Swapping side chains on a nanobody against a Bacteroidota cyclase

The target was a cyclase from Bacteroidota, possibly one domain of it: MATIILSHDVKDFAAWKPHYDGDSPRREGAGFKQLAVGTDASNPNKVYMIWQGDPKVLEKMLQDPELGAKMKEAGVISKPEVIVINS

The starting binder was this nanobody, numbered sequentially like the target: EVQLQASGGGLVQPGGSLRLSCAASGISLGMYELSWYRQAPGKQREVVATIAWYDGPKYQDSVEGRFTISRDMAKNTVYLQMNSLKPEDTAVYFCNAEYVVLTYREYWGQGTQVTVSS

Structure prediction before any mutation:
């Protein structure tokens, strides 16, 4: 179990958020707990998410062939970045 | 085992067209950044076209308007349509899949020869 920080840019946070919230059962079913979700205070289209869970499970989820299409549809416009905090 | 199988090269006259294909097995290309590179004899390998799921295709200036990169997720394949071919397009063409989220992974296909001569 680790704390995981994820970030990427979106076209519009308000349009993105319902897609993110709708995916909550999939994340929870994979054992992830959401600790936070929001935007950079000085950039309203830079999303940060903080999860607690297993990074190996996240790696498998990120290899889903449909995930890129779903993120594009939700308005993600940059390469996702992931930071894993152990301790 | 991960494999990228590039095909579709050949000999063509100036002004002709070719379509390169690169089919993947052992991975799904959906979250990968996909590129075609080329290497002419005695030259360094150079990127020709790139496509990412989060951004539209990008091209080297010398091929923009003539080449089109595309992907077909159902066939797990990336394509390079090459139109209006010129002798300077003669090279071995390679497909590349690069994944940089959480962990770094990179795969190369075997080259396919494209020869443009009159």
């Amino acid at each position: 179990m680790a704390t995981i920080i994820l970030s990427h840019d979106v076209k519009d946070f308000a349009a993105w958020k319902p897609h993110y919230d709708g995916d909550s059962p999939r994340r929870e079913g994979a054992g992830f707990k959401q600790l936070a979700v929001g935007t950079d205070a000085s950039n309203p289209n830079k999303v940060y998410m903080i999860w607690q869970g297993d990074p190996k499970v996240l790696e498998k989820m990120l290899q889903d062939p449909e995930l890129g299409a779903k993120m594009k549809e939700a308005g993600v416009i940059s390469k996702p970045e992931v930071i894993v905090i152990n301790s | 085992e991960v494999q990228l199988q590039a095909s579709g090269g050949g000999l063509v006259q100036p002004g002709g067209s070719l379509r390169l294909s690169c089919a993947a097995s052992g991975i799904s290309l959906g979250m990968y950044e996909l590129s075609w590179y080329r290497q002419a004899p005695g030259k360094q390998r150079e990127v020709v076209a790139t496509i990412a799921w989060y951004d539209g295709p990008k091209y080297q200036d010398s091929v923009e308007g003539r080449f089109t990169i595309s992907r077909d997720m159902a066939k797990n394949t990336v394509y390079l349509q090459m139109n209006s071919l010129k002798p300077e397009d003669t090279a071995v063409y390679f497909c590349n899949a690069e994944y940089v989220v959480l962990t770094y992974r990179e795969y190369w296909g075997q080259g396919t020869q494209v020869t443009v001569s009159s």

Every structure and outcome here was computed rather than measured.

We begin with p.Tyr54Phe, in the binder's CDR2, where tyrosine lay against the target's loop residues Ile77, Ser78 and Lys79. Next to the starting design, this mutant was predicted to bind far worse. It could not be placed reliably on the target. The missing hydroxyl may have mattered, but the contacts did not show why.

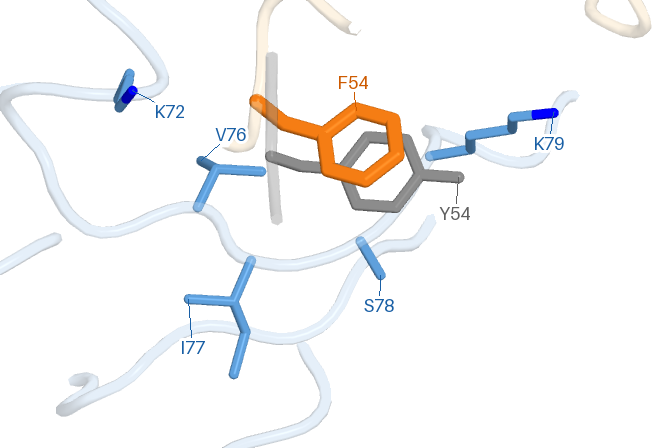
The p.Tyr54Phe swap near the target's Ile77, Ser78 and Lys79, with the old side chain gray, the new one orange and target residues blue. Here and below, any dashes link polar atoms that lie close in one sampled model; the description keeps to bonds found in a majority of the models.

In CDR3, p.Leu102Arg replaced a leucine nestled against the target's helical Leu58, Glu59 and Leu62 and its strand residue Val82. As a result, much predicted affinity was lost. No dependable pose emerged, probably because this largely greasy patch was a poor home for a charge.

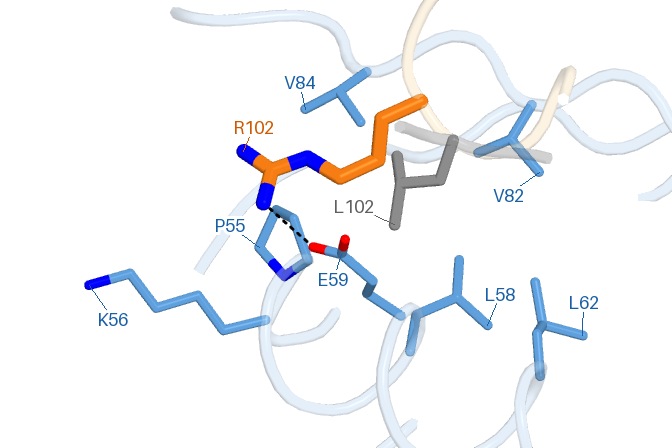
The p.Leu102Arg swap among the target's Leu58, Glu59, Leu62 and Val82.

Two positions earlier, p.Val100Thr changed a valine that rested on the target's Lys79. With this swap, the nanobody ended up a stronger binder in the prediction. Threonine hydrogen-bonded to Lys79, so the likely benefit was a polar partner added with little change in shape. This mutant became the running best.

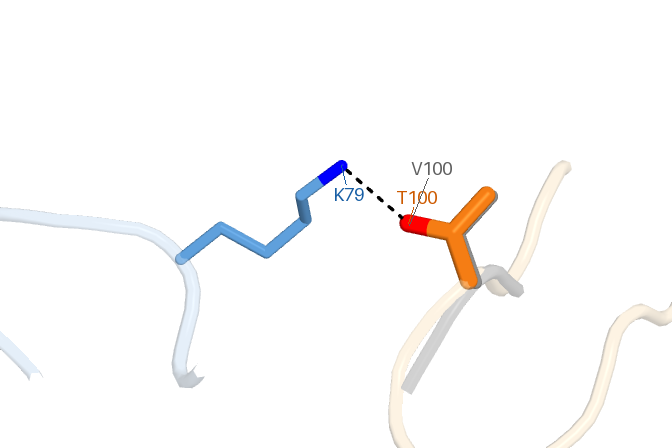
The p.Val100Thr swap beside the target's Lys79.

In CDR1, p.Glu33Tyr removed a glutamate that had originally formed a salt bridge with the target's Lys79 but now only grazed it. Compared with the running best, the mutant was predicted to bind far worse. Tyrosine found no stable partner, although the binder's Met31 reached the target's Leu62. Perhaps a negative charge near the lysine helped even without close contact.

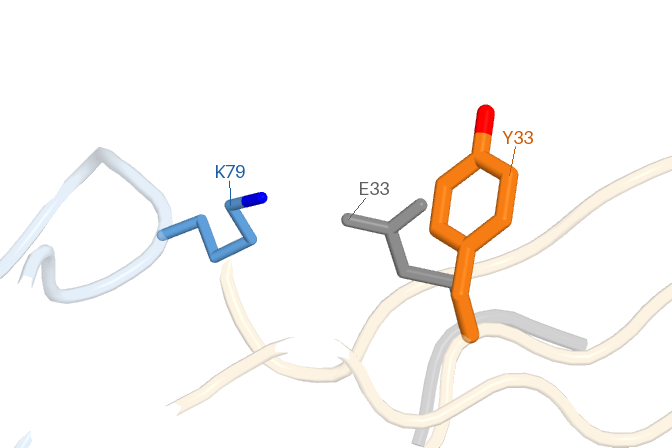
The p.Glu33Tyr swap near the target's Lys79.

With p.Leu102Met we return to the leucine on the target's Leu58, Glu59, Leu62 and Val82. Predicted affinity was essentially neither gained nor lost. Methionine kept those partners and added Pro55, suggesting that another flexible hydrophobe suited the patch. The binder's Tyr99 gained contacts with the target's Leu62 backbone and Gln63, while its Thr103 and Arg105 lost their bonds to the target's Glu59. Leucine stayed.

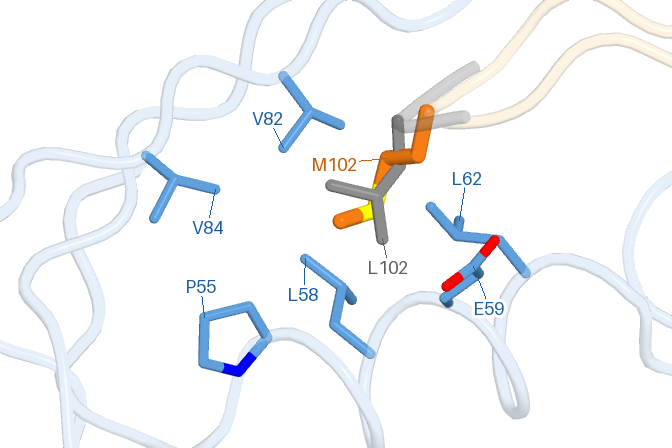
The p.Leu102Met swap among the target's Pro55, Leu58, Glu59, Leu62 and Val82.

Next, p.Met31Asn altered a CDR1 methionine lying along the target's helical Leu67, Gly68 and Met71. This swap left a weaker predicted binder. Asparagine hydrogen-bonded to the target's backbone at Leu62 and Asp64, but the binder's Val101 and Leu102 lost the target's Leu62, and its Trp53 lost Gly68. The new bonds apparently could not repay the lost packing.

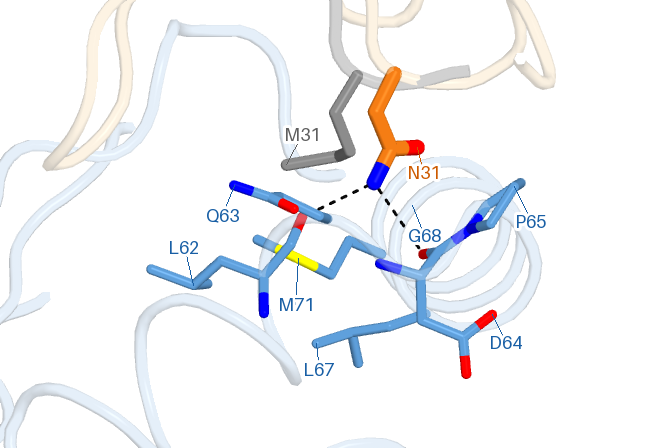
The p.Met31Asn swap near the target's Leu62, Asp64, Leu67, Gly68 and Met71.

The swap p.Leu102Pro again replaced the leucine touching the target's Leu58, Glu59, Leu62 and Val82. Against the running best, modelled binding was far worse. Proline kept only Glu59 and Val82, and although the binder's Glu33 regained its salt bridge, its Met31 slipped from the target's Leu67 to Leu62. The short ring probably underfilled the patch and may have distorted CDR3.

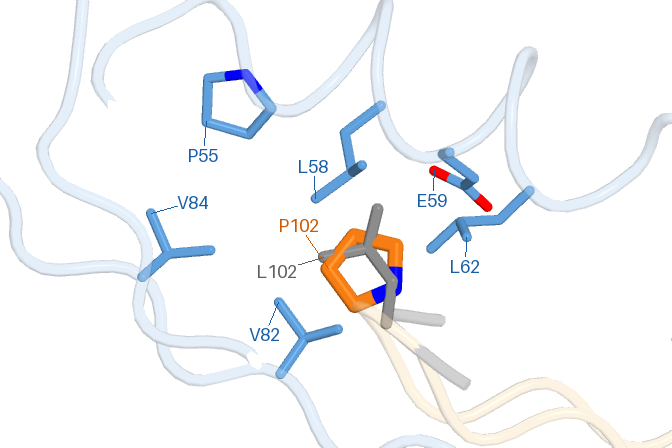
The p.Leu102Pro swap near the target's Leu58, Glu59, Leu62 and Val82.

Back in CDR2, p.Tyr54Val exchanged the ring on the target's Ile77, Ser78 and Lys79 for a small branched side chain. It brought a large loss of predicted affinity. No trustworthy complex was obtained. Valine lacked both tyrosine's reach and its hydroxyl, and either might have mattered.

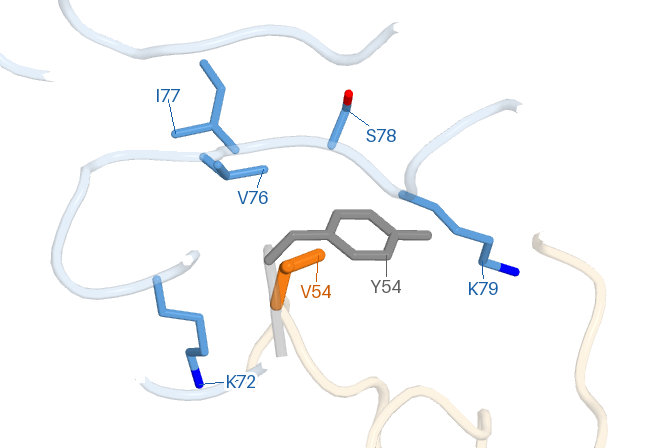
The p.Tyr54Val swap beside the target's Ile77, Ser78 and Lys79.

In CDR3, p.Val101Tyr enlarged a residue that touched the target's Leu62 and Pro80. Once it was swapped in, the nanobody was expected to bind more strongly. Tyrosine kept Pro80 and traded Leu62 for Lys79, while the binder's Thr103 stopped packing against the target's Glu59. The ring plausibly offered a broad face to the proline and the lysine's hydrocarbon stem. The running best now carried p.Val100Thr + p.Val101Tyr.

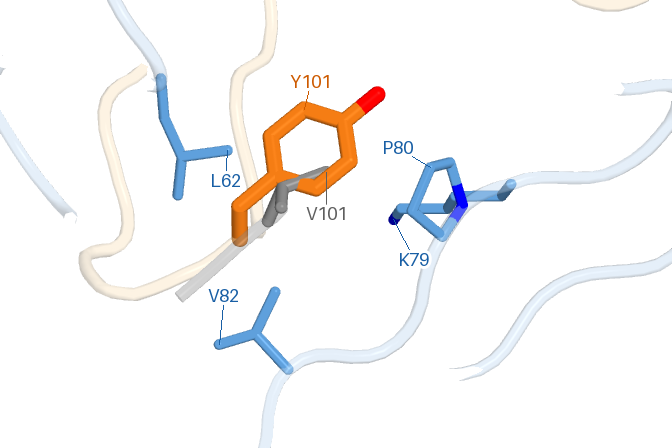
The p.Val101Tyr swap near the target's Leu62, Lys79 and Pro80.

Nearby, p.Tyr99Leu replaced a tyrosine that only brushed the target's Glu59, Leu62 and Gln63. This mutant and the running best were predicted to bind about equally well. Leucine skimmed Gln63, the binder's Tyr101 picked up the target's Leu62, and its Thr103 exchanged a hydrogen bond to Glu59 for packing. Position 99 seemed to contribute little at this stage, and tyrosine was retained.

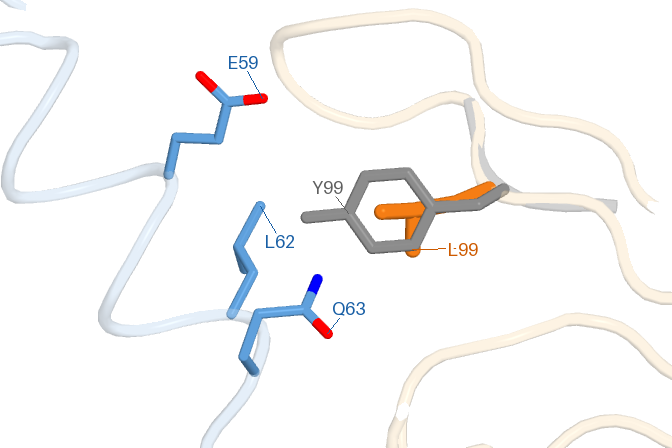
The p.Tyr99Leu swap near the target's Glu59, Leu62 and Gln63.

In CDR1, p.Gly30Leu added a side chain where glycine had made glancing contact with the target's Pro65 and Gly68. Predicted affinity fell sharply as a result. Leucine leaned on Pro65 and the binder's Tyr99 met the target's Gln63, but its Trp53 came away from Gly68. The bulk may have displaced neighboring loops, or CDR1 may have needed glycine's flexibility.

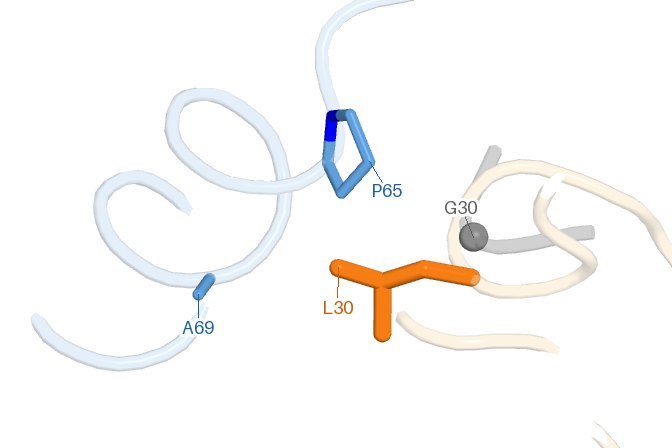
The p.Gly30Leu swap beside the target's Pro65 and Ala69.

Then came p.Tyr54Pro, at the tyrosine now resting on the target's Ser78 and Lys79. The swap produced a much weaker predicted binder. Its position on the target was uncertain. Taken with phenylalanine and valine, this suggested that the site favored the whole tyrosine, hydroxyl included.

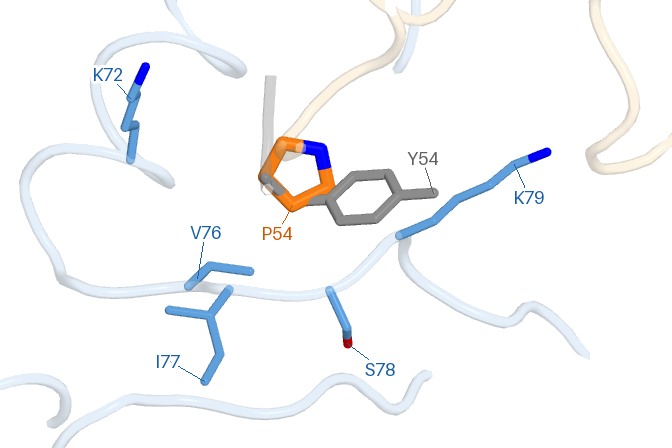
The p.Tyr54Pro swap beside the target's Ile77, Ser78 and Lys79.

The swap p.Leu102Met was repeated with Tyr101 now in the binder, where leucine still touched the target's Leu58, Glu59, Leu62 and Val82. Beside the running best, it was predicted to bind about as well. Methionine again added Pro55, and the binder's Tyr99 hydrogen-bonded to the target's Leu62 backbone. Leucine apparently filled the patch well enough already, and it was kept.

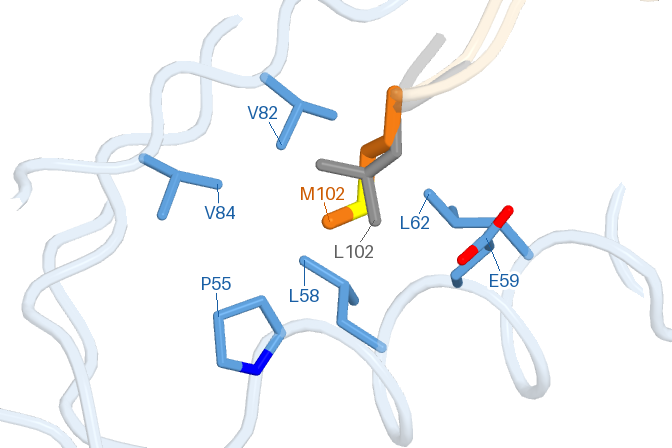
The repeated p.Leu102Met swap among the target's Pro55, Leu58, Glu59, Leu62 and Val82.

Next door, p.Tyr101Trp enlarged the ring lying on the target's Lys79 and Pro80. It cost a great deal of predicted affinity. Tryptophan held Pro80 but left Lys79 for Leu62, the same partners valine once had. Contact with the lysine may have been tyrosine's advantage, and the larger ring may also have fitted awkwardly.

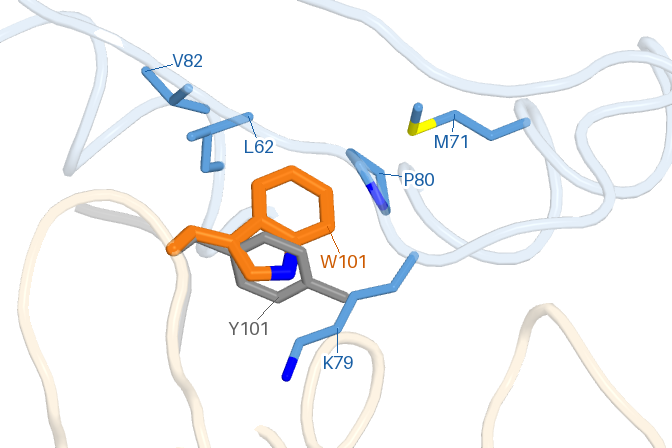
The p.Tyr101Trp swap near the target's Leu62, Lys79 and Pro80.

In CDR1, p.Ser28Val changed a serine that sat against the target's loop residue Pro65. With valine swapped in, the nanobody came out a weaker binder in the model. Valine touched the same proline, so the contacts did not explain the decline.

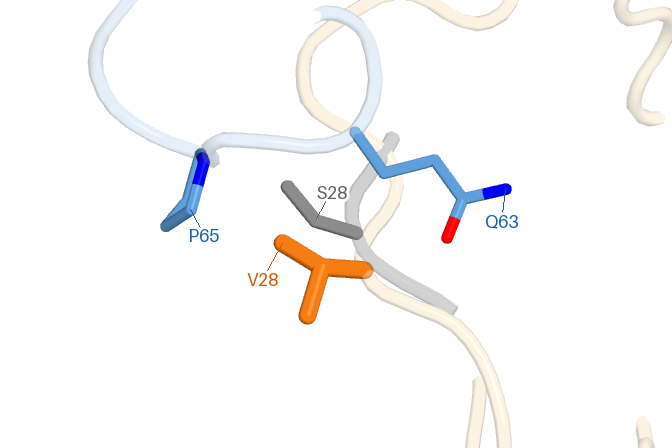
The p.Ser28Val swap near the target's Gln63 and Pro65.

Further along that loop, p.Met31Ser shortened the methionine that now rested on the target's Leu67. Relative to the running best, predicted binding was far worse. No reliable arrangement of the complex was found. Like asparagine, serine was probably too short and polar to cover this hydrophobic surface.

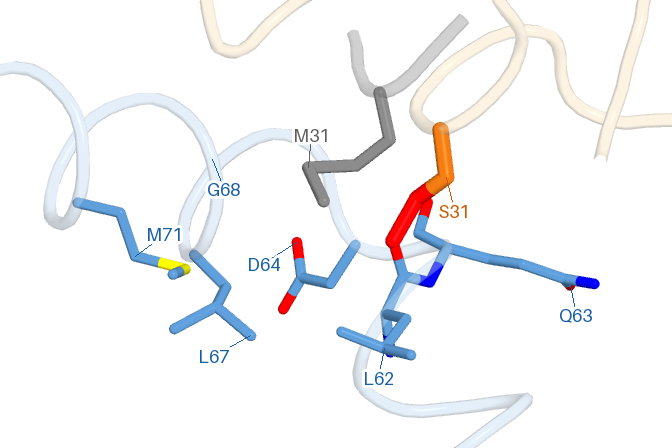
The p.Met31Ser swap near the target's Leu62, Leu67, Gly68 and Met71.

The swap p.Leu102Lys revisited the leucine against the target's Leu58, Glu59, Leu62 and Val82. The resulting loss of predicted affinity was large. As with arginine, the model settled on no convincing pose. Nearby Glu59 apparently could not compensate for putting a positive charge among hydrophobic residues.

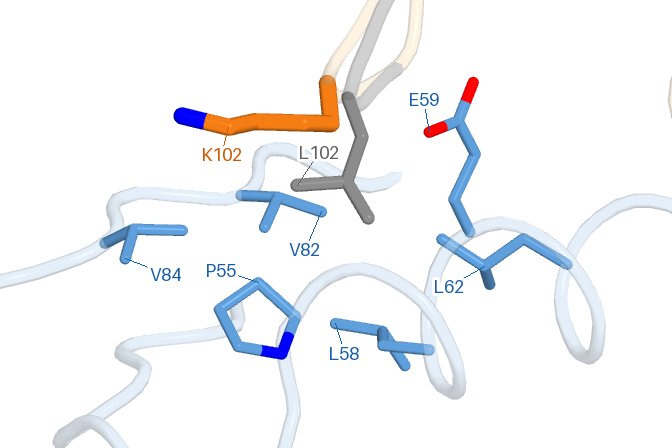
The p.Leu102Lys swap among the target's Leu58, Glu59, Leu62 and Val82.

Earlier in CDR3, p.Glu98Leu replaced a glutamate with no lasting contact on the target. The swap yielded a stronger predicted binder. Leucine had no steady partner either, but the binder's Tyr99 now packed against and hydrogen-bonded to the target's Glu59, and its Thr100 added a backbone hydrogen bond to the target's Lys79. The effect was probably indirect, perhaps through the shape of CDR3. This swap was kept.

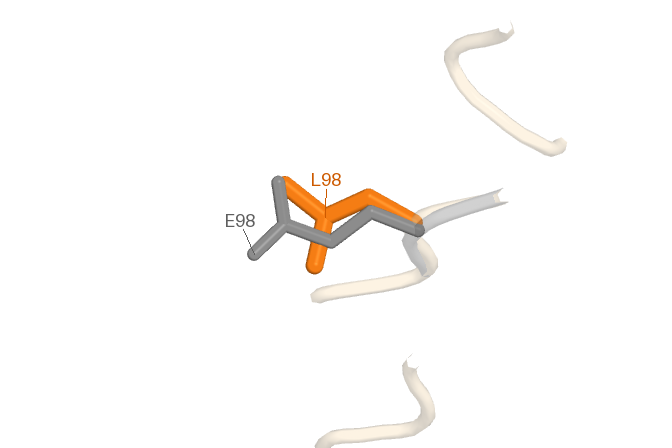
The p.Glu98Leu swap, with no target residue close enough to be drawn.

The best design overall thus carried p.Glu98Leu + p.Val100Thr + p.Val101Tyr. It was predicted to bind far better than the starting nanobody, with moderate confidence in the modelled interface.

Its sequence was: EVQLQASGGGLVQPGGSLRLSCAASGISLGMYELSWYRQAPGKQREVVATIAWYDGPKYQDSVEGRFTISRDMAKNTVYLQMNSLKPEDTAVYFCNALYTYLTYREYWGQGTQVTVSS

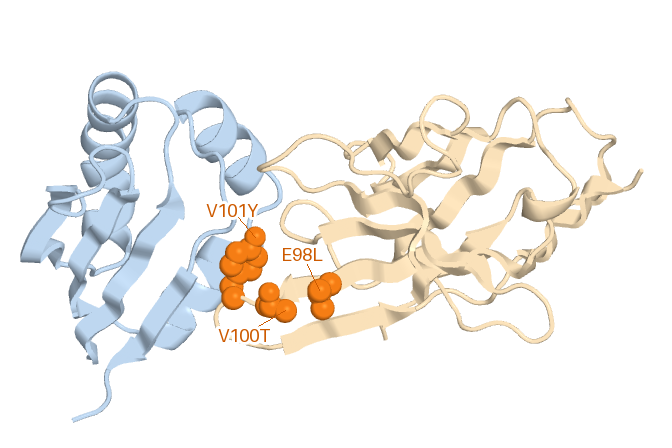
The final complex, with the target pale blue, the binder pale orange and the side chains that differ from the start as orange spheres.

So what did this target want? The predictions favored an uncharged, flexible hydrophobe, leucine or methionine, at binder position 102, against the target's Leu58, Leu62 and Val82, and methionine at 31, against its Leu62 and Leu67. Around the target's Lys79, they favored a hydrogen-bonding threonine at binder position 100, tyrosines at 54 and 101, and keeping glutamate at 33. Just off the interface, leucine at 98 was preferred to glutamate. The binder's Trp53 covered the target's Gly68, Met71, Val76 and Pro80, and its Thr103 and Arg105 joined Tyr99 in bonding to the target's Glu59, although positions 53, 103 and 105 were never varied.

In the binder, the predictions argued against positive charge or proline at 102, short polar residues at 31, tryptophan at 101, tyrosine at 33, larger hydrophobic replacements for Ser28 and Gly30, and every substitute tried for Tyr54.